# Fitting a nanobody to a charged helical surface

A surface that mixes charged and hydrocarbon side chains poses a double problem: a binder must cover the oily parts without stranding nearby charges away from water. The target here, a GED domain-containing protein from Trifolium subterraneum, offers such a site, with glutamates and lysines beside valine and isoleucines on helices and adjoining loops.

Target sequence: MSGLLIDYNWTKILKRKEVLRQVFAGFDPNIVAKMEEKEIMEIASNKELLLAESRVKCIVDNAKCLLKV

Starting nanobody: QVQLQESGGGLVQAGGSLTLSCAVSGLTDSIRGIGWFRQAPGKEREFVAAIRWRYGDEYYTDSVKGRFTISRDNAKNTVFLQMNSLKPEDTAVYYCAAADLLLRHLMRLPHAYDYWGQGTQVTVSS

Modelled complex:
């Protein structure tokens, strides 16, 4: 079994997960809920993140809900 | 690949002014923001100001608000830092940096920036 192909896939997955964690501030609802519309659009247009605008908005909306409870 | 070149540093007396320039070249289509950082001897690199490339929003660290202005020349891919009312505490090497994604919670962090210039020295004498 070639570990190189498996390592490449896991490295790419881990790198993307780390980038998403940074983009969304460790998913801190106090920061995520305050994201501006233009920030949502910049995230959705970033070719490396591969997140649809609706998904970014869902993440932001979930953070707002967490703060209400 | 993106390349950044700072210019305009030098020696100035307290109360004086300088304008720093950051020329941005290469594959600039992905750039979404430009920031200025500074590093004094023995200190960590600190955030000074940033501008969002598409929207022109300007952000400043508290210690430079009202004295420094960041701006962009859309025609030349050049960003400026106008520094007025300079203080000896502003003495540092100034770096410009570019980011593919610039968010308010990340813009003050050097690791959020993908490309860096070589730096230009600013020295403010008392």
């Amino acid at each position: 079994m070639s570990g190189l192909l498996i390592d490449y896939n896991w490295t790419k997955i881990l790198k993307r997960k780390e980038v998403l964690r940074q983009v969304f501030a460790g998913f801190d609802p106090n920061i995520v809920a305050k994201m501006e519309e233009k920030e949502i659009m910049e995230i959705a247009s970033n070719k490396e993140l591969l997140l649809a605008e609706s998904r970014v908005k869902c993440i932001v909306d979930n953070a707002k809900c967490l703060l209400k409870v | 690949q993106v390349q950044l070149q700072e210019s305009g540093g030098g020696l100035v007396q307290a109360g004086g002014s300088l304008t720093l320039s950051c020329a941005v070249s290469g594959l600039t289509d992905s750039i979404r923001g430009i920031g200025w950082f500074r590093q004094a001897p023995g200190k960590e690199r600190e955030f000074v100001a940033a501008i969002r490339w598409r929207y022109g929003d300007e952000y400043y660290t508290d210690s430079v608000k009202g004295r420094f202005t960041i701006s962009r020349d859309n025609a030349k891919n050049t960003v400026f830092l106008q520094m007025n009312s300079l203080k000896p505490e502003d003495t540092a090497v100034y770096y410009c940096a570019a980011a593919d994604l610039l968010l308010r919670h990340l813009m003050r962090l050097p690791h959020a920036y993908d490309y860096w210039g070589q730096g230009t020295q600013v020295t403010v004498s008392s």

All structures and binding effects described here are computed predictions, not measurements. Numbering runs sequentially along each chain, without an antibody numbering scheme. Each candidate changes the nanobody's binding loops (CDRs) and is compared with the best design so far, initially the starting sequence.

## 1. L103M + L106K

In the binder's CDR3, L103 rests against target V23, E39 and I43, while L106 only grazes Q22 and V23. The candidate ranks worse and is dropped. Its placement is uncertain, so new contacts cannot be assigned. Flexible methionine may fill the space less snugly than branched leucine, though the lysine could also contribute.

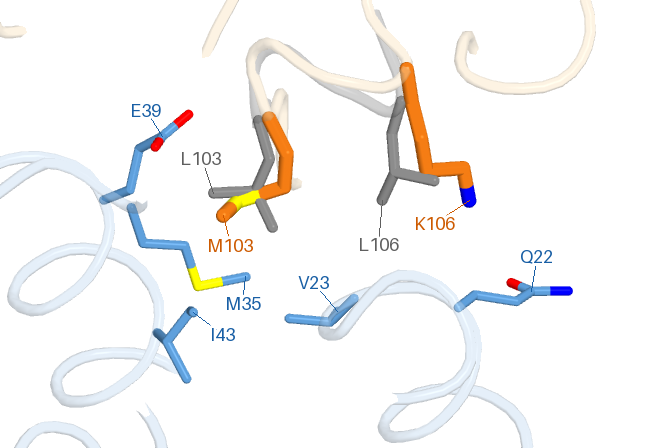
L103M + L106K near target Q22, V23, E39 and I43, with old side chains gray, new ones orange and target residues blue. Here and below, any dashes link polar atoms that lie close in one sampled model; the description keeps to bonds found in a majority of the models.

## 2. L103K + R104K

Both changes are in CDR3. Beside L103, binder R104 forms salt bridges with target E36 and E39, hydrogen-bonds to the K34 backbone, and uses its own backbone to bond to E39. Predicted binding is far weaker, with no reliable binding geometry. Lysine keeps the charge at 104 but probably cannot reproduce arginine's spread of hydrogen bonds, and at 103 it brings charge against hydrocarbon.

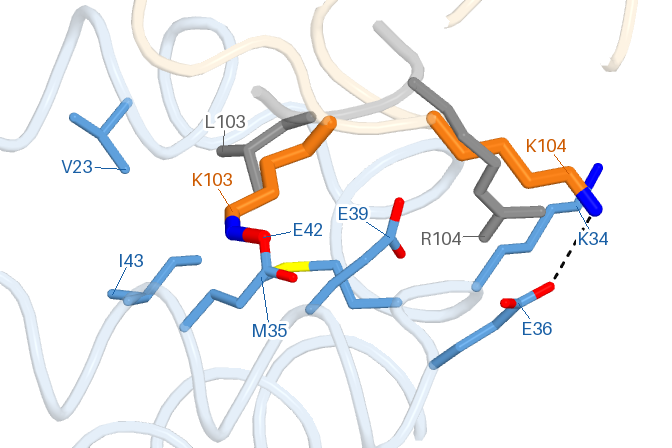
L103K + R104K beside target V23, K34, E36, E39 and I43.

## 3. Y59F + L103K

Binder Y59, in CDR2, merely brushes target E36, whereas L103 covers V23 and I43. The pair is predicted to destabilize the complex greatly, and the nanobody finds no definite position. Burying lysine's charge seems a likelier cause than losing a peripheral hydroxyl, although neither change is tested alone.

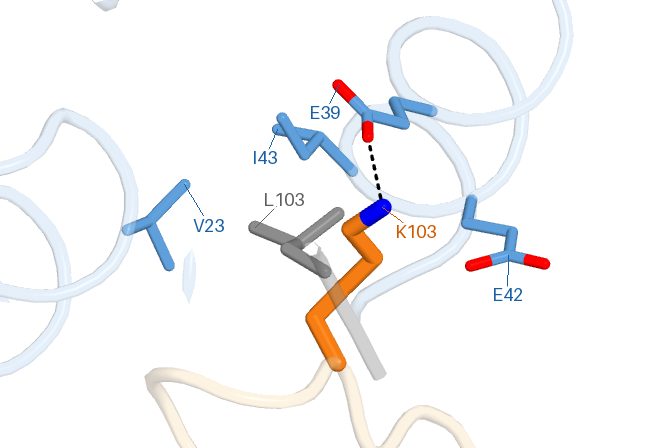
L103K with target V23, E39, E42 and I43.

## 4. R54K + D57L

These CDR2 residues both make salt bridges, R54 with target E42 and D57 with K38, though D57 also lies near the like charge of E36. The predicted effect is negative, and the docking is unresolved. Leucine removes a possible repulsion but forfeits the K38 pairing, while the shorter lysine may reach E42 less well.

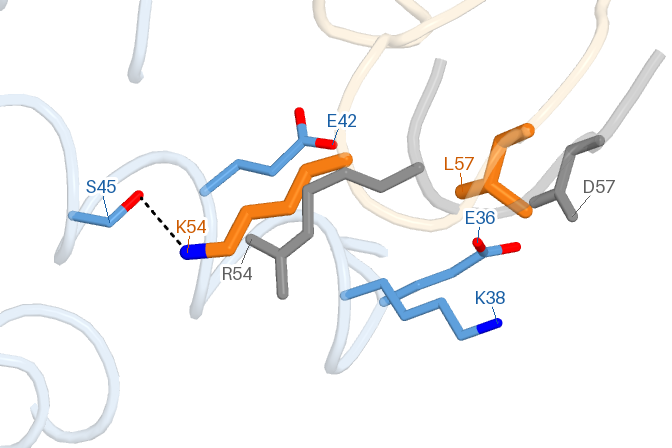
R54K + D57L near target E36, K38 and E42.

## 5. R104Y + H105F

Binder R104 engages target K34, E36 and E39. Its neighbour H105 hydrogen-bonds to the backbone of Q22 and V23 and lies against A25 and I31. This candidate ranks far worse and has no dependable pose. Tyrosine lacks arginine's charge and phenylalanine lacks histidine's nitrogens, so both sets of polar interactions probably suffer.

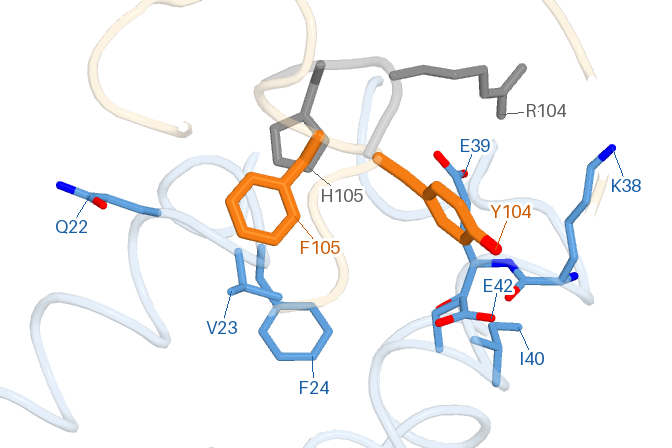
R104Y + H105F laid onto the earlier design's pose, near target Q22, V23 and E39.

## 6. R32N + R52N

R32 in the binder's CDR1 pairs with target E42, and R52 in CDR2 pairs with E36 and E39 while leaning on K38. Together the asparagines are predicted to diminish binding sharply. No trustworthy arrangement emerges. Removing two positive charges at once may leave this acidic face poorly matched, but that does not show either arginine to be indispensable.

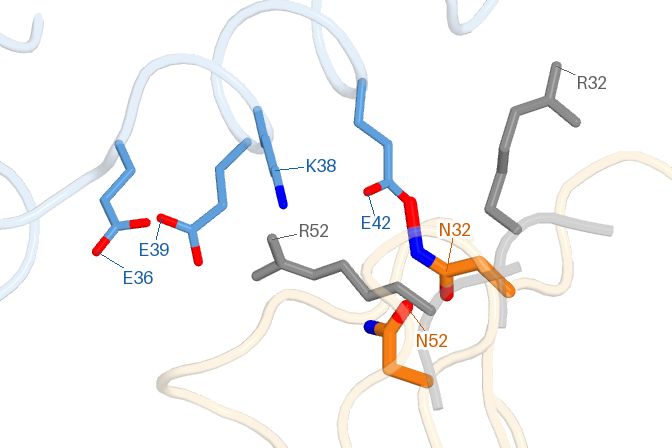
R32N + R52N facing target E36, K38, E39 and E42.

## 7. R54E + L106V

Binder R54 pairs with target E42, and L106 sits loosely by Q22 and V23. Predicted binding is much weaker, and the interface cannot be modelled with confidence. The charge reversal is the natural suspect, since it would set one carboxylate against another, though the valine's share is unknown.

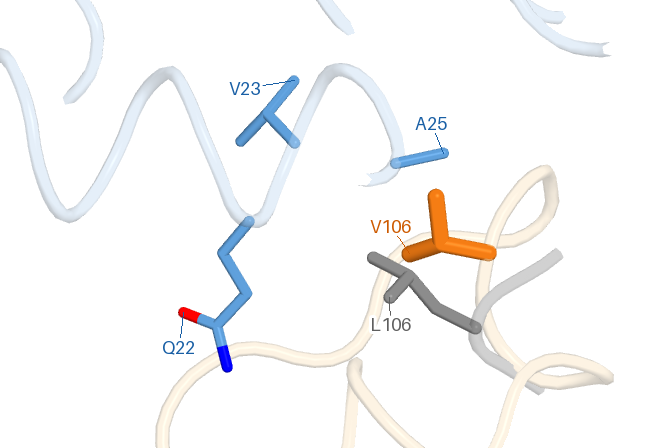
L106V beside target Q22, V23 and A25.

## 8. R54V + D57Y

The binder's R54 and D57 complement target E42 and K38, respectively. The candidate ranks far worse, without a settled orientation. Neither valine nor tyrosine can form a salt bridge, and any added packing apparently fails to compensate.

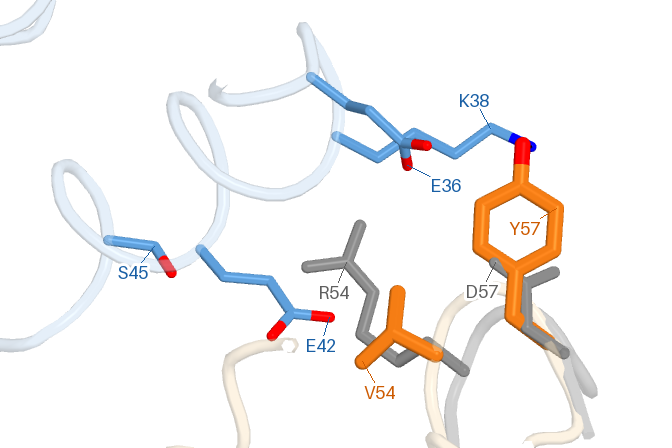
R54V + D57Y near target E36, K38 and E42.

## 9. R32I + H105F

Binder R32 pairs with target E42, while H105 bonds to the backbone at Q22 and V23. The predicted effect is strongly negative, and the new contacts are indeterminate. H105F also appears in candidate 5, which suggests, without proving, that this spot needs a ring able to donate a hydrogen bond.

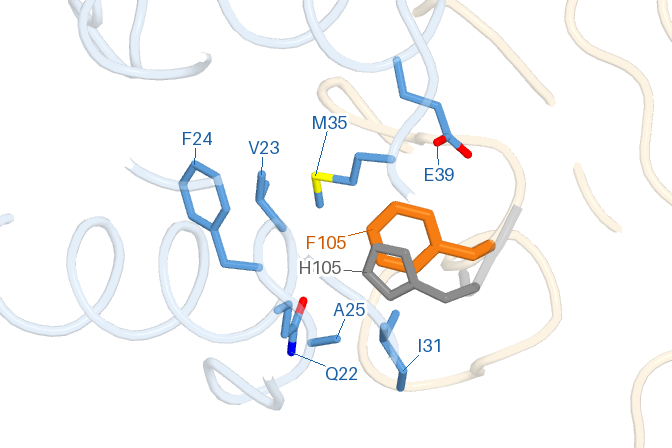
H105F among target Q22, V23, A25 and I31.

## 10. L103F + R104K

L103 supplies the binder's contact with target V23 and I43, and R104 spans E36 and E39. Although each change keeps its chemical class, the pair is predicted to destabilize the complex severely. With no clear pose, the explanation is tentative: phenylalanine may be too bulky, and lysine lacks the flat guanidinium group that can serve several acceptors.

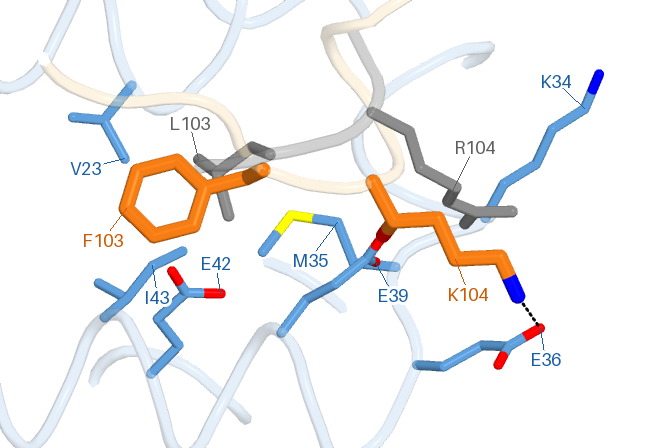
L103F + R104K with target V23, E36, E39 and I43.

## 11. L103P + R104M

The same binder positions change, L103 against target V23 and I43, and R104 among K34, E36 and E39. This candidate ranks far worse and cannot be placed reliably. Proline may distort CDR3, while methionine offers a long side chain with no charge for the glutamates.

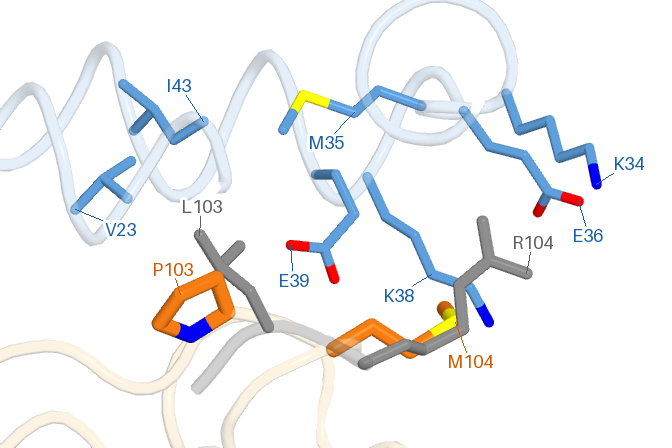
L103P + R104M near target V23, K34, E36, E39 and I43.

## 12. Y55D + L103Q

In CDR2, binder Y55 lies against target K38 and E42, while L103 meets V23, E39 and I43. Predicted binding is far weaker, leaving the geometry in doubt. Both replacements probably sacrifice nonpolar contact, and aspartate would also bring negative charge near E42.

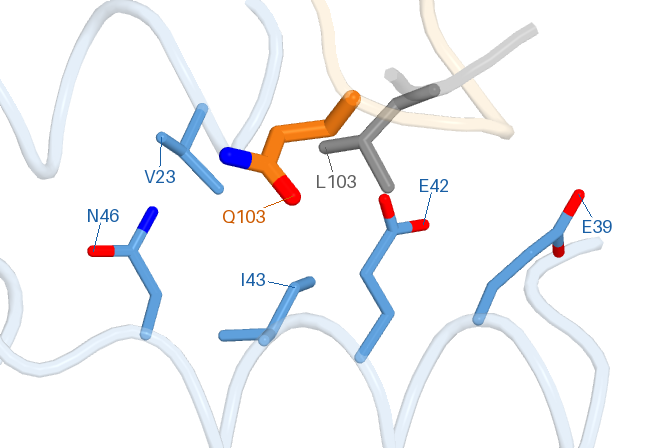
L103Q beside target V23, E39, E42 and I43.

## 13. D100S + L101S

In CDR3, binder D100 hardly reaches target N46, but L101 nestles against V23, E42 and I43. The two serines are predicted to diminish binding greatly, and no convincing complex forms. Shrinking L101 seems the larger loss, as it would uncover hydrophobic surface.

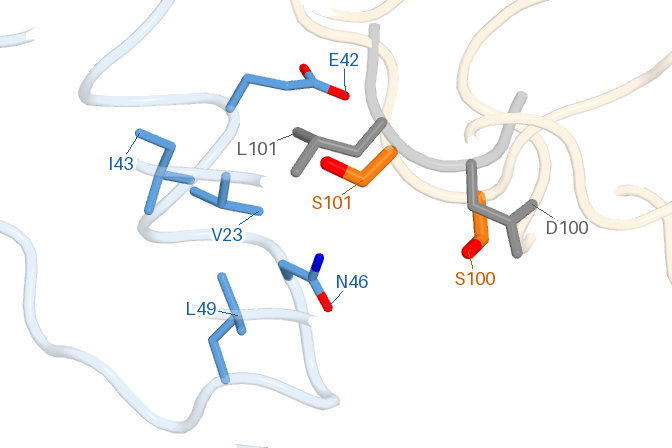
D100S + L101S near target V23, E42, I43 and N46.

## 14. R54I + Y59E

Binder R54 forms a salt bridge with target E42, and Y59 skims E36. The candidate ranks far worse, with its position undetermined. Removing a positive charge and adding a negative one plausibly makes CDR2 a poorer partner for these glutamates.

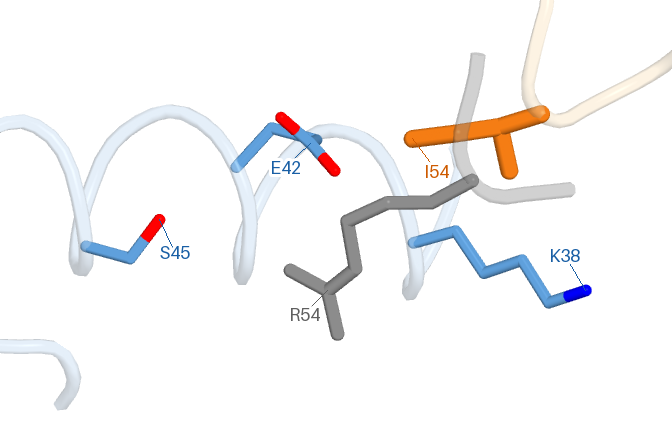
R54I near target K38, E42 and S45.

## 15. L101F + L106S

Binder L101 fits against target V23, E42 and I43, whereas L106 makes only glancing contact with Q22 and V23. The predicted effect is negative, so the starting sequence remains the best design so far. The pose is again uncertain. A rigid ring may suit position 101 less well than leucine, but the serine's effect cannot be separated.

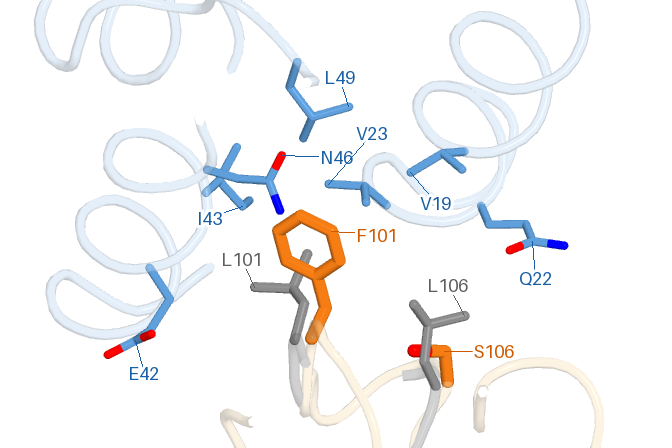
L101F + L106S with target Q22, V23, E42 and I43.

## 16. Y55F + L106R

Binder Y55 rests on target K38 and E42, and L106 lightly meets Q22 and V23. This candidate ranks better, and both changes are carried forward. F55 keeps the ring's contacts, suggesting that the hydroxyl is unnecessary, and R106 now lies against Q22. Arginine's long, polar-tipped side chain may suit this edge, though neither change can claim the gain alone. Binder R32 loses its salt bridge to E42, so that pairing appears dispensable.

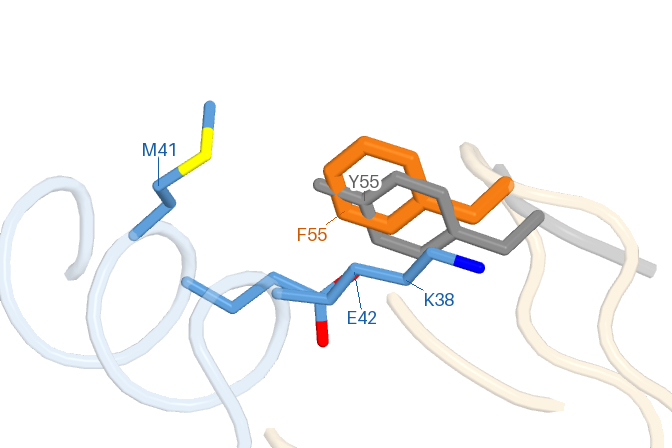
Y55F against target K38, M41 and E42.

## 17. R54I + R106K

In the best design so far, binder R54 only just reaches target E42, and R106 lies along Q22. Predicted binding is much weaker, no secure pose is found, and the pair is discarded. These modest contacts hardly explain so large a drop. Position 54 may contribute through its charge even at a distance, or lysine may cover Q22 less well.

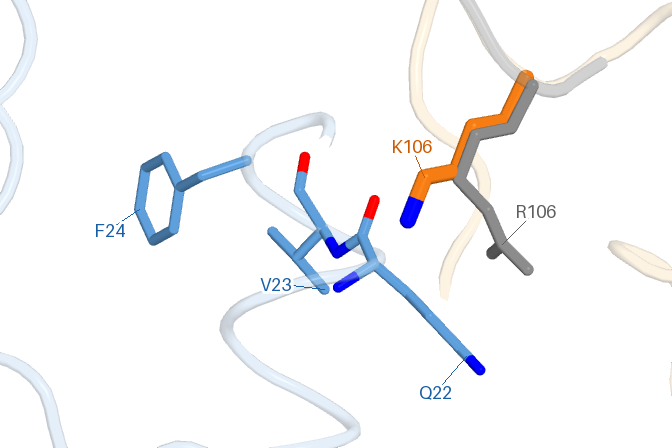
R106K laid onto the earlier design's pose, beside target Q22, V23 and F24.

## 18. R52I + D100K

Binder R52 now forms salt bridges with target E36, E39 and E42, while D100 is at the fringe of N46. The pair is predicted to boost binding and joins the best design so far.

I52 has no persistent target contact, but K100 forms a salt bridge with E48. Elsewhere, binder R54 regains its bridge to E42, R104 settles against E39, and D57 is no longer close to E36. The new ion pair and these adjustments may outweigh R52's lost bridges, though the two changes are not separated. Unlike candidate 6, this one keeps R32 and adds a positive charge to offset the one removed.

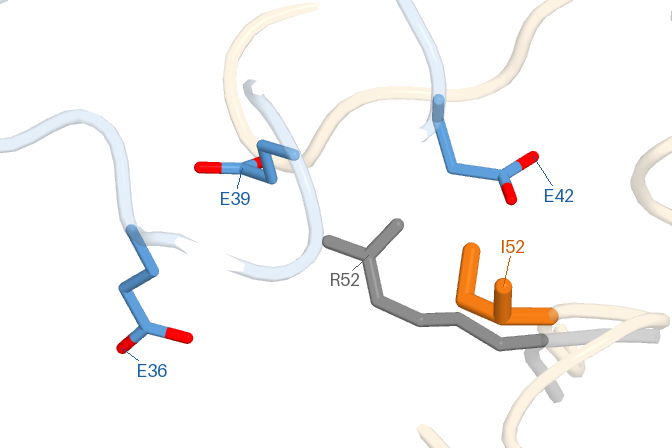
R52I near target E36, E39 and E42.

## 19. K100R + L101I

Binder K100 pairs with target E48, and L101 contacts V23, E42 and I43. The candidate ranks far worse and is not kept. R100 preserves the salt bridge, while I101 still meets V23 and I43 but loses E42. Isoleucine's branch nearer the backbone may spoil the fit, although this small contact difference does not fully explain the drop, and arginine may share responsibility.

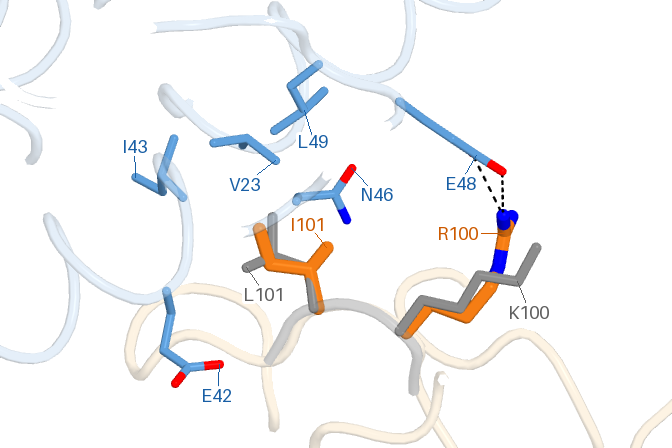
K100R + L101I with target V23, E42, I43 and E48.

## What this target asks of a binder

The best design overall is candidate 18, carrying R52I + Y55F + D100K + L106R. It ranks far better than the start, and its interface is predicted with moderate confidence.

Final nanobody: QVQLQESGGGLVQAGGSLTLSCAVSGLTDSIRGIGWFRQAPGKEREFVAAIIWRFGDEYYTDSVKGRFTISRDNAKNTVFLQMNSLKPEDTAVYYCAAAKLLLRHRMRLPHAYDYWGQGTQVTVSS

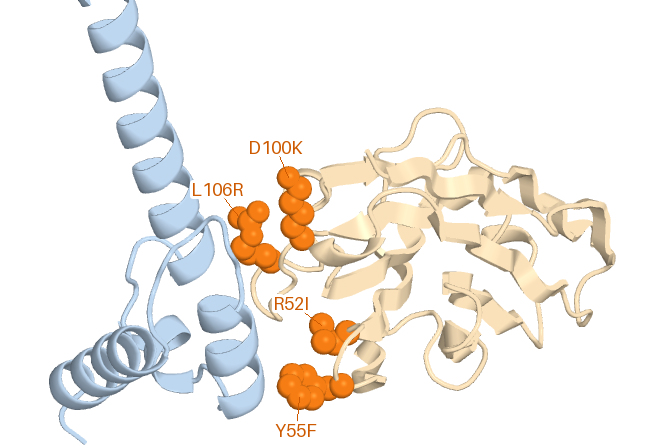
The final complex, with the target pale blue, the binder pale orange and side chains that differ from the start as orange spheres.

The predictions favor a close-fitting hydrophobic centre surrounded by matched charges. Binder L101 and L103 cover the patch around target V23 and I43, and every candidate replacing either leucine ranks worse. R104 serves E36, E39 and the K34 backbone, while H105 bonds to the backbone of Q22 and V23. Around them, the favored pairings are binder R54 with target E42, D57 with K38, and K100 with E48. An aromatic ring at 55 covers K38, M41 and E42, and arginine at 106 lies against Q22. The salt bridges of R32 and R52 appear expendable in the right context.

Because every change is tested with a partner, preferences at single positions remain inferences. The predictions argue against acidic additions facing the glutamates, polar or bulky replacements for the central leucines, and the loss of hydrogen-bond donors at 104 and 105. They also counsel caution with swaps that look conservative, such as lysine for arginine or isoleucine for leucine, since shape seems to matter here alongside charge and hydrophobicity.